# Designing a minibinder for ribosomal protein uL30

The target is large ribosomal subunit protein uL30 from Mycobacterium kansasii.

Target sequence: MSQLRITQVRSTIGARWKQRESLRTLGLRRIRHSVVREDNPQTRGLIAVVRHLVEVESTSVAATGGKTK

Starting binder, the first reference: QSRRDFLREVFEEVKKLPKASEEGFDELEKLLENKRKEFKRKFGLSSKVAVKIFSALHEKFLEVMEDEKLPFSEEFFEKLVSASEKIIKNN

Predicted starting complex, target first:
């Protein structure tokens, strides 16, 4: 089972509402916050909308959404 | 009003926001979006440059606002001004 760690690395300043909504659906609320989501088409679709605001890495660890600091 | 003076006003307004709270983080984003538009208009900057500046400011403010122990120091203010001016100079 493949998991993605998705970290918001850029500010939402100037972002369009669709981009803000995609981040919200992913569970990302602020810069430097991370979530772990299943690697599936829905998640990849959301990431594509906000690819310039996030970093994505594959993980085999099932982790709940967490904050990096 | 100079760009520095404008950023001082922004800095002072952010200092009034609740630290280490979701309300404060939400208000910061709203404040900076509004200030970005005013800054762009007042100083004749492109939208792209203004977004770059205020995205950088947002990131820096969050670092201080996330930790109640970190002060809104004059050194921090100088970093905000320096970042803004560097972006303007390079664009």
């Amino acid at each position: 089972m493949s998991q993605l760690r998705i970290t918001q690395v850029r500010s939402t300043i100037g972002a369009r509402w669709k981009q803000r909504e995609s981040l919200r659906t992913l569970g990302l609320r602020r810069i430097r916050h991370s979530v772990v989501r299943e690697d599936n088409p829905q998640t990849r679709g959301l990431i594509a909308v906000v690819r310039h605001l996030v970093e994505v890495e594959s993980t085999s660890v099932a982790a709940t959404g967490g904050k990096t600091k | 009003q100079s760009r520095r003076d404008f950023l001082r006003e922004v800095f002072e307004e952010v200092k009034k926001l609740p630290k280490a709270s979701e309300e404060g983080f939400d208000e910061l984003e709203k404040l900076l979006e509004n200030k970005r538009k005013e800054f762009k208009r007042k100083f004749g900057l492109s939208s792209k440059v203004a977004v770059k500046i205020f995205s950088a400011l947002h990131e820096k403010f969050l670092e201080v606002m996330e930790d109640e122990k970190l002060p809104f120091s004059e050194e921090f203010f100088e970093k905000l001004v320096s970042a803004s001016e560097k972006i303007i100079k390079n664009n």

None of these binders has been made or tested, so all structures and binding effects are predictions.

## Arginine in place of Glu22, threonine in place of Phe25, serine in place of Glu59, glutamate in place of Asp67

Problem. The binder's Glu22 forms a salt bridge with target Arg30, against which Phe25 packs. Glu59 rests on target Ile31, and Asp67, in a loop, has no lasting contact. What do these edits do?

Solution. Predicted affinity decreases, and the binder cannot be placed reliably. Removing two partners of target Arg30 while adding a positive charge nearby may be responsible.

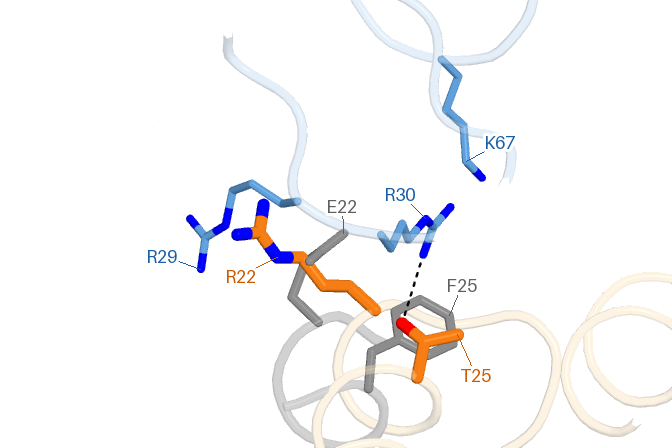
Arginine in place of Glu22 and threonine in place of Phe25, with old side chains gray, new ones orange and target residues, including Arg29 and Arg30, blue. These views use one predicted model apiece and draw its polar contacts as dashes; some don't hold up in repeat predictions, and the text doesn't count them.

## Glycine in place of Phe25, leucine in place of Glu33, tyrosine in place of His58, isoleucine in place of Glu59

Problem. Binder Glu33 touches target Ile13, hydrogen-bonds to the target's Gly14 backbone and pairs with its Arg20. His58 hydrogen-bonds to target Ser11 and packs against it and Ile13. Phe25 and Glu59 meet target Arg30 and Ile31. How does this design compare?

Solution. It comes out far behind in the prediction, with no dependable binding position. Leucine cannot reproduce glutamate's polar bonds, one plausible cost among several.

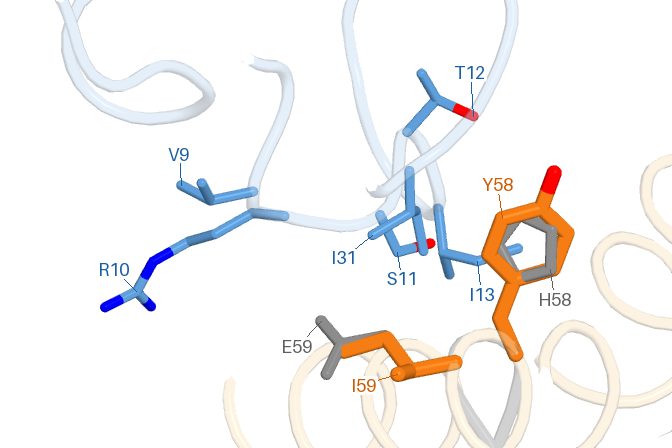
Tyrosine in place of His58 and isoleucine in place of Glu59, overlaid on the reference pose near target Ser11, Ile13 and Ile31.

## Glutamine in place of Ser55, tryptophan in place of His58, aspartate in place of Glu59

Problem. On binder helix 3, Ser55 grazes target Ser11 and Ile13, His58 engages both, and Glu59 lies against target Ile31. Does reshaping this patch help?

Solution. Predicted affinity decreases sharply. The complex is uncertain, but two larger side chains may crowd the target loop.

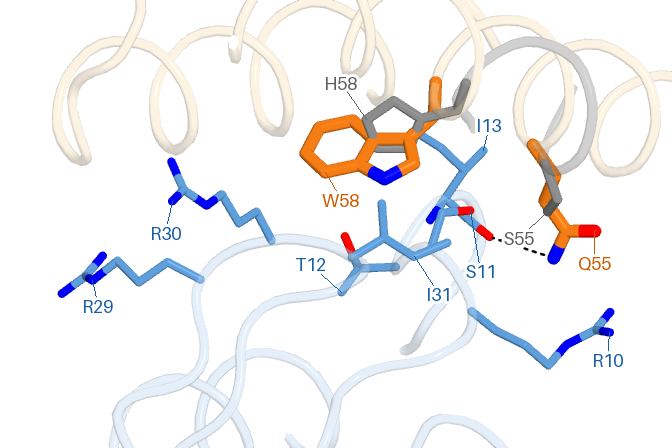
Tryptophan in place of His58 and glutamine in place of Ser55, with target Ser11, Ile13 and Ile31.

## Glutamine in place of Glu22, arginine in place of Ser47

Problem. Glu22, on binder helix 2, pairs with target Arg30, while Ser47, on helix 3, has no stable partner. What follows from editing both?

Solution. Predicted affinity increases, and this design becomes the reference. Gln22 packs against target Arg29 and Arg47 hydrogen-bonds to the target's Gly14 backbone, though Glu33 stops packing against target Ile13. Arginine's reach may add an anchor, but either edit could explain the gain.

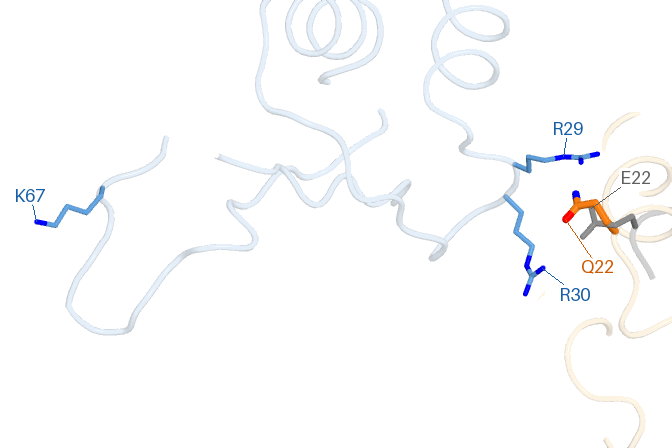
Glutamine in place of Glu22, with target Arg29 and Arg30.

## Tryptophan in place of Leu32, aspartate in place of Glu33, asparagine in place of Ser55, aspartate in place of Glu59

Problem. Binder Leu32 and Ser55 brush target Ile13, Glu33 bonds to target Gly14 and Arg20, and Glu59 meets target Ile31. Which way does the prediction move?

Solution. The design falls far behind, and its placement is unclear. The shorter acids may lack reach, or tryptophan may lack room.

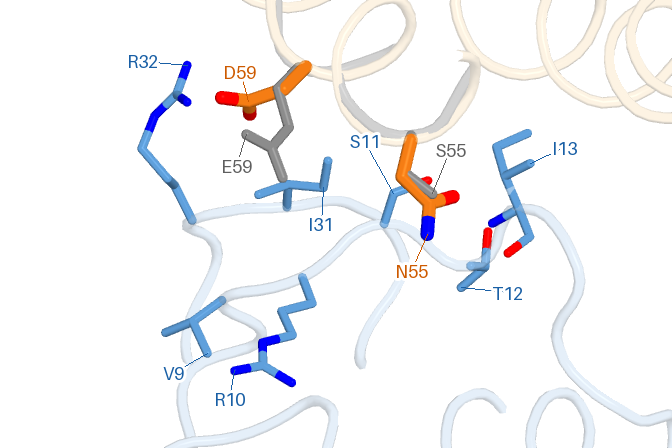
Aspartate in place of Glu59 and asparagine in place of Ser55, overlaid on the reference pose near target Ser11, Ile13 and Ile31.

## Serine in place of Arg47, tryptophan in place of Glu66

Problem. Binder Arg47 bonds to the backbone of target Gly14, and Glu66 forms salt bridges with target Arg30 and Arg32. How do the replacements fare?

Solution. There is a large decrease in predicted affinity. No trustworthy arrangement emerges, perhaps because polar contacts disappear at both ends of helix 3 together.

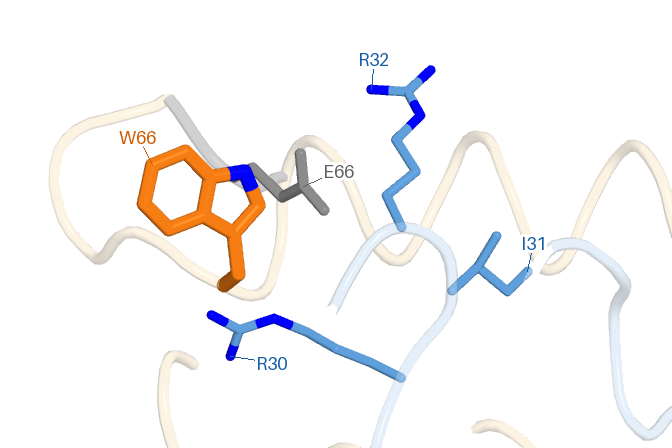
Tryptophan in place of Glu66, with target Arg30, Ile31 and Arg32.

## Leucine in place of Phe25, threonine in place of Glu63, leucine in place of Glu66

Problem. Binder Phe25 lies against target Arg30, Glu63 skims target Arg32, and Glu66 pairs with both arginines. Do these neutral replacements suit the site?

Solution. The prediction puts this design far behind. Leu25 and Leu66 only graze target Arg30, and Thr63 only grazes target Arg32. Packing and salt bridges seem to be lost without compensation.

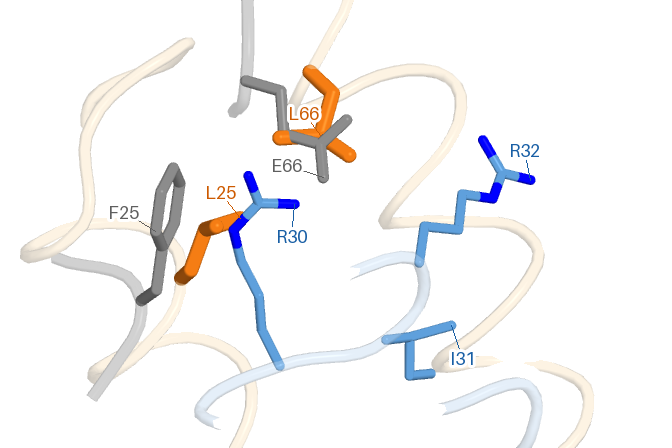
Leucine in place of both Glu66 and Phe25, with target Arg30, Ile31 and Arg32.

## Arginine in place of Gln22, tyrosine in place of Arg36, methionine in place of Glu63, lysine in place of Glu66

Problem. Binder Gln22 rests on target Arg29, and Arg36 brushes target Ile13 and Gly14. Glu63 skims target Arg32, while Glu66 pairs with target Arg30 and Arg32. What is the net effect?

Solution. Predicted affinity decreases greatly. Tyr36 packs against target Ile13 and Gly14, but Met63 adds little, Lys66 has no steady partner and His58 leaves target Ile31. Arg22 and Arg47 sit near target Arg29 and Arg16 respectively, suggesting charge repulsion.

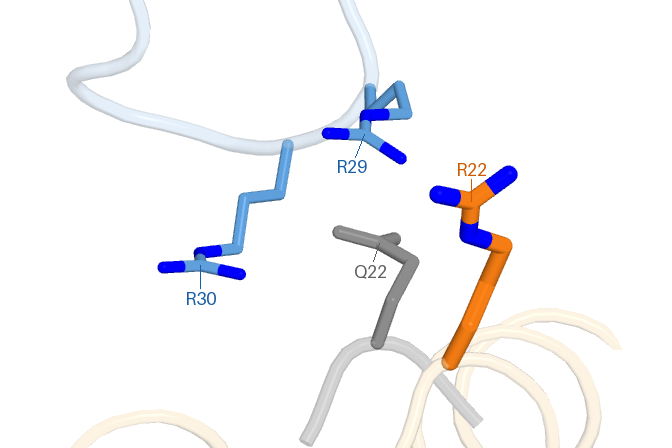
Arginine in place of Gln22, with target Arg29 and Arg30.

## Asparagine in place of His58, alanine in place of Glu66

Problem. Binder His58 hydrogen-bonds to target Ser11 and nestles against target Ile13 and Ile31. Glu66 bridges target Arg30 and Arg32. Will smaller residues serve?

Solution. They come out far behind in the prediction, leaving the binding geometry unresolved. Losing both the ring's packing and the salt bridges is a likely cause.

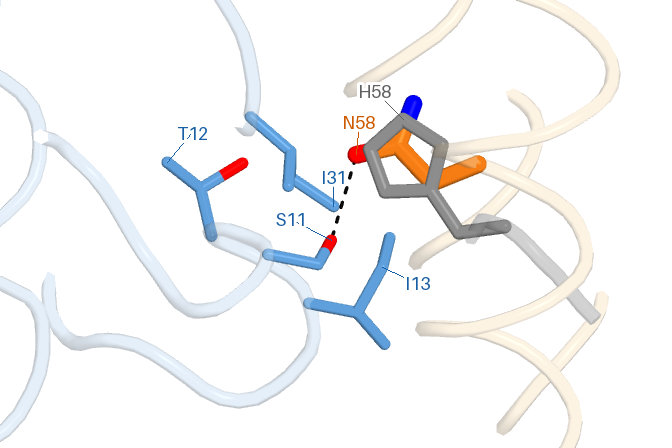
Asparagine in place of His58, with target Ser11, Ile13 and Ile31.

## Isoleucine in place of Phe25, aspartate in place of both Glu29 and Glu33

Problem. On binder helix 2, Phe25 meets target Arg30. Glu29 and Glu33 both pair with target Arg20 and hydrogen-bond to target Thr12 and Gly14 respectively. What happens when charge is preserved but shape changes?

Solution. Predicted affinity decreases steeply. Most contacts persist, and Arg36 gains packing against target Ile13, but Asp29 misses target Arg20 and His58 loses target Ile31. Glutamate's extra carbon may be needed at position 29.

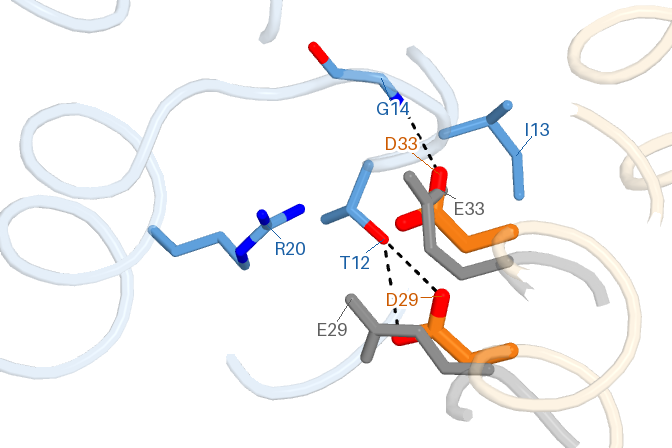
Aspartate in place of both Glu33 and Glu29, with target Thr12, Gly14 and Arg20.

## Lysine in place of Asp26, tyrosine in place of both Arg47 and Phe54, asparagine in place of Glu59

Problem. Binder Asp26 pairs with target Arg29, Arg47 bonds to target Gly14, Phe54 grazes target Ile13, and Glu59 touches target Ile31. Where does this design land?

Solution. It lands far behind in the prediction, without a well-defined complex. Reversing the charge beside target Arg29 could contribute.

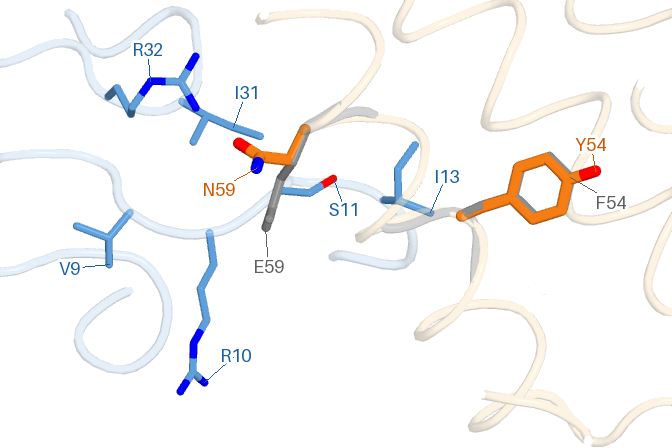
Asparagine in place of Glu59 and tyrosine in place of Phe54, overlaid on the reference pose near target Ile13 and Ile31.

## Histidine in place of Gln22, glutamate in place of Phe25

Problem. Binder Gln22 and Phe25 pack against target Arg29 and Arg30. How do the new partners compare?

Solution. Predicted affinity decreases markedly. Glu25 keeps the packing and adds a salt bridge to target Arg30, and Arg47 gains packing against target Gly14. However, His22 makes no lasting contact and His58 loses target Ile31. An extra charge pair apparently cannot offset these losses and the missing aromatic ring.

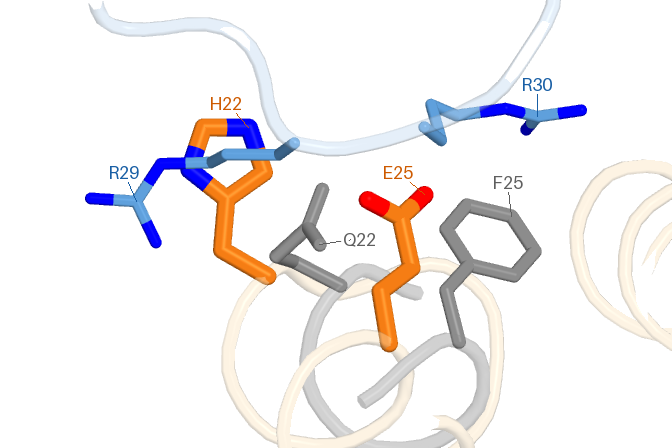
Histidine in place of Gln22 and glutamate in place of Phe25, with target Arg29 and Arg30.

## Tyrosine in place of both Phe25 and Arg36, valine in place of Leu62

Problem. Binder Phe25 rests on target Arg30, Arg36 skims target Ile13 and Gly14, and Leu62 packs against target Ile31. What does this combination yield?

Solution. It comes out ahead in the prediction and becomes the reference. Tyr25 and Val62 retain the old partners, while Tyr36 covers target Ile13 and Gly14. Leu32 now packs against target Ile13, and Glu59 gains a salt bridge to target Arg10 and a hydrogen bond to the target's Ser11 backbone. The edits may jointly seat both helices more snugly.

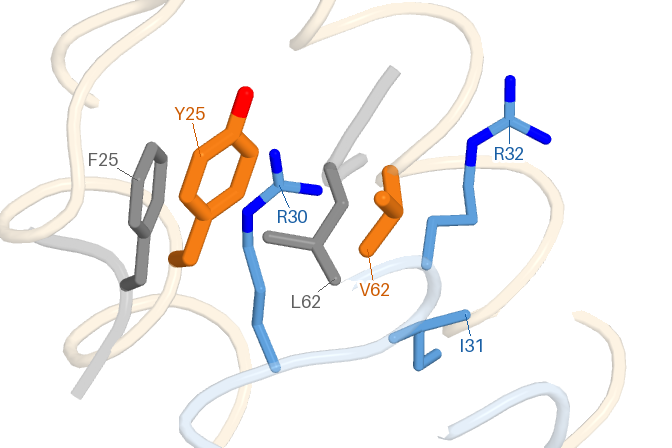
Valine in place of Leu62 and tyrosine in place of Phe25, with target Arg30 and Ile31.

## Glycine in place of Gln22, methionine in place of both Tyr25 and Glu59, serine in place of Glu63

Problem. Binder Gln22 now hydrogen-bonds to the backbone of target Arg29, and Tyr25 lies on target Arg30. Glu59 engages target Arg10, Ser11 and Ile31, while Glu63 pairs with target Arg32. Is the exchange favorable?

Solution. Predicted affinity decreases substantially. Gly22 and Met25 merely brush target Arg30, Met59 keeps only target Ile31, and Val62 loses that contact. Ser63 hydrogen-bonds to target Arg32, probably too little to replace two salt bridges and the lost packing.

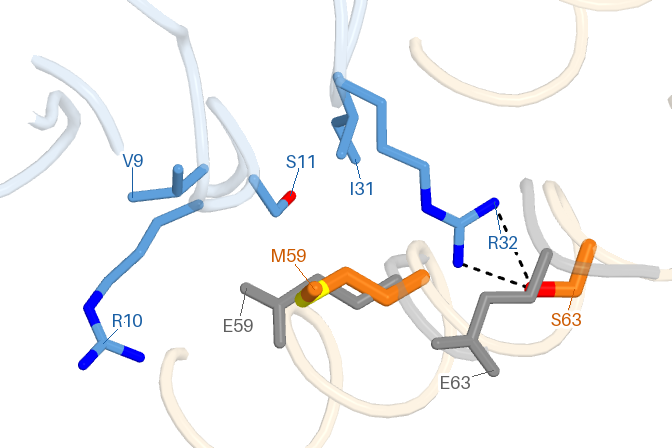
Methionine in place of Glu59 and serine in place of Glu63, with target Arg10, Ile31 and Arg32.

## Leucine in place of both Glu27 and Glu66, glycine in place of Ser55, arginine in place of Lys86

Problem. Binder Glu66 pairs with target Arg30 and Arg32, and Ser55 grazes target Ser11 and Ile13. Glu27 and Lys86 have no consistent target contact. How does the prediction respond?

Solution. Predicted affinity increases, and all four edits enter the reference. Leu66 packs against target Arg32, Gly55 still makes only light contact, and Leu27 and Arg86 stay unengaged. The contacts do not explain the gain, though Glu63's remaining salt bridge to target Arg32 may make leucine tolerable.

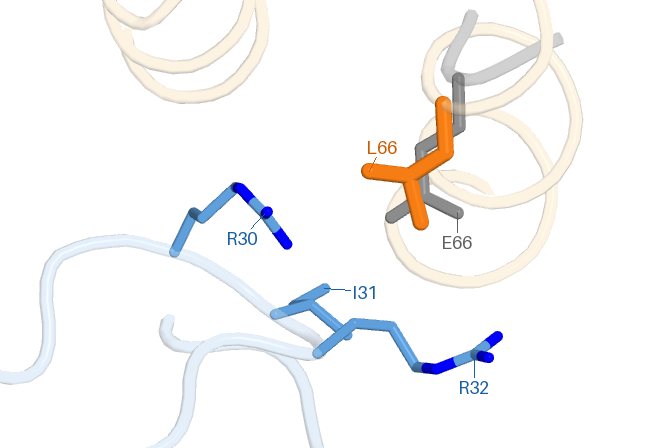
Leucine in place of Glu66, with target Arg30, Ile31 and Arg32.

## Alanine in place of Glu33, leucine in place of Phe54, glutamate in place of Val62

Problem. Binder Glu33 bonds to target Gly14 and Arg20, Phe54 brushes target Ile13, and Val62 meets target Ile31. What comes of relocating an acid?

Solution. The design comes out far behind in the prediction. Glu62 packs against target Ile31 and bonds to its backbone, and Asp26 pairs with target Arg29. Yet Ala33 and Leu54 scarcely reach target Ile13, and Leu66 loses target Arg32. Losing Glu33's bonds plausibly outweighs the additions.

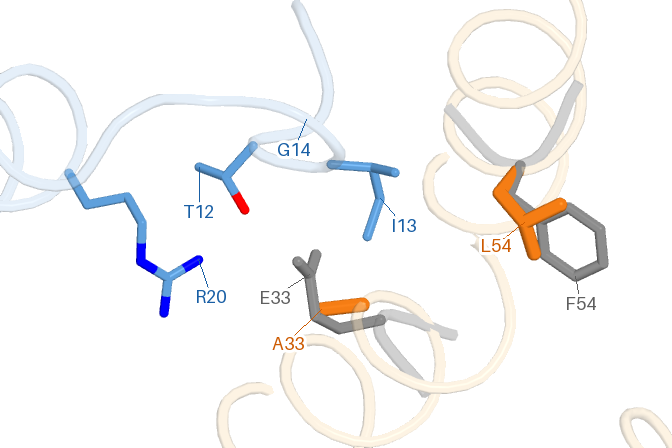
Alanine in place of Glu33 and leucine in place of Phe54, with target Ile13, Gly14 and Arg20.

## Isoleucine in place of Leu32, tyrosine in place of Arg47, leucine in place of Phe54, methionine in place of Glu63

Problem. Binder Leu32 packs against target Ile13, which Phe54 skims. Arg47 bonds to target Gly14, and Glu63 pairs with target Arg32. Does a less charged face help?

Solution. Predicted affinity decreases. Ile32, Leu54 and Val51 pack around target Ile13, Tyr47 keeps the backbone bond, and Met63 offers target Arg32 only packing. Glu33's bond and Tyr36's packing to target Gly14 disappear, as does His58's contact with target Ile13, so the new packing may displace better interactions.

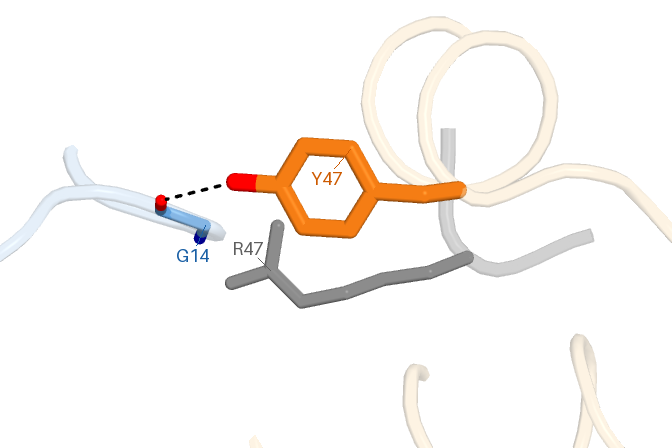
Tyrosine in place of Arg47, with target Gly14.

## Tryptophan in place of Tyr25, methionine in place of Glu59, tyrosine in place of Leu66

Problem. Binder Tyr25 and Leu66 rest on target Arg30 and Arg32. Glu59 bonds to target Arg10 and Ser11 and touches target Ile31. What do larger rings and a neutral chain achieve?

Solution. They come out behind in the prediction. Trp25 and Tyr66 both pack against target Arg30. Met59 lies against target Arg10 and Ile31 but lacks glutamate's polar bonds, a likely cost.

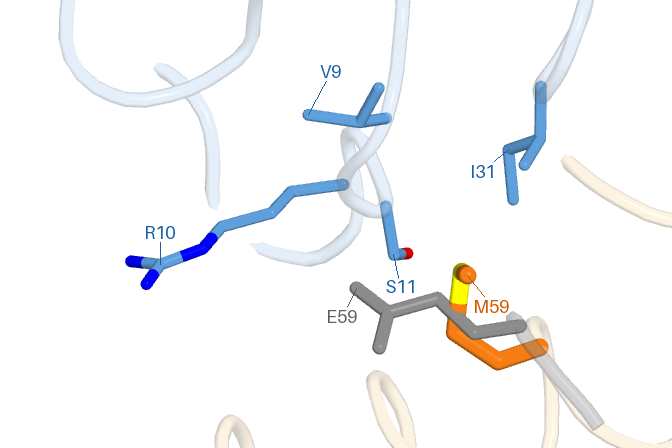
Methionine in place of Glu59, with target Arg10, Ser11 and Ile31.

## Glutamate in place of both Gln22 and Lys69, aspartate in place of both Glu59 and Leu66

Problem. Binder Gln22 bonds to the target's Arg29 backbone, Glu59 engages its Arg10, Ser11 and Ile31, and Leu66 meets its Arg32. Lys69, in a loop, has no regular partner. Does more negative charge suit these arginines?

Solution. Predicted affinity decreases sharply. Glu22 and Asp26 pair with target Arg29, while Asp59 trades target Arg10 and Ser11 for Arg32. Asp66 only grazes target Arg30, Glu69 stays unengaged, and His58 loses target Ile31. Placement appears to matter more than total charge.

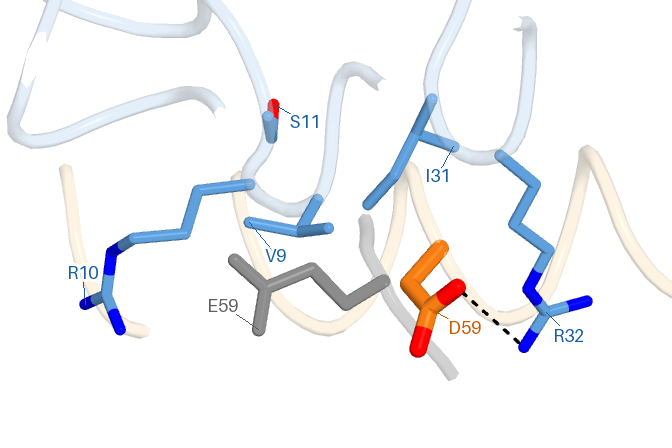
Aspartate in place of Glu59, with target Arg10, Ser11, Ile31 and Arg32.

## What this target wants from a binder

The best design, far ahead of the start in predicted affinity, carries the new residues Gln22, Tyr25, Leu27, Tyr36, Arg47, Gly55, Val62, Leu66 and Arg86.

Final sequence: QSRRDFLREVFEEVKKLPKASQEGYDLLEKLLENKYKEFKRKFGLSRKVAVKIFGALHEKFVEVMLDEKLPFSEEFFEKLVSASERIIKNN

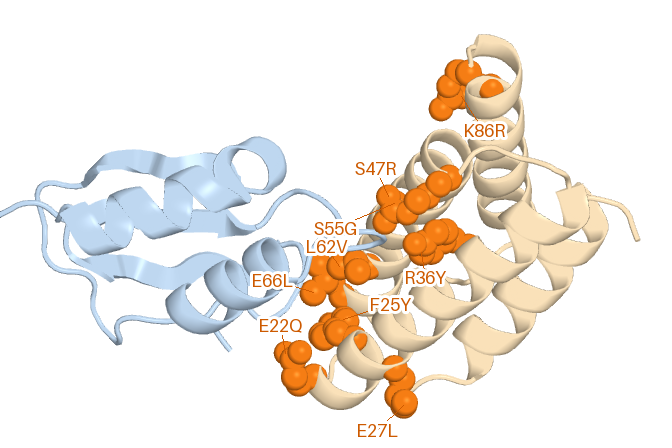
The final complex, with the target pale blue, the binder pale orange and side chains that differ from the start as orange spheres.

On binder helix 2, the predictions favor glutamates at 29 and 33, long enough to share target Arg20 while hydrogen-bonding to target Thr12 and Gly14. They also favor glutamine at 22 beside target Arg29, tyrosine or phenylalanine at 25 against target Arg30, and Leu32 and Tyr36 over target Ile13.

On helix 3, they favor Arg47 and Val51 at target Gly14, His58 among target Ser11, Ile13 and Ile31, and Glu59 reaching target Arg10 and Ser11. A compact hydrophobic residue at 62 suits target Ile31, while Glu63 and Leu66 give target Arg32 both a countercharge and packing.

The predictions argue against shortening or neutralizing the glutamates at 29, 33, 59 and 63, replacing His58, putting positive charge near target Arg29, or adding acids at the expense of packing. Because every design combines edits, each single-position preference remains an inference.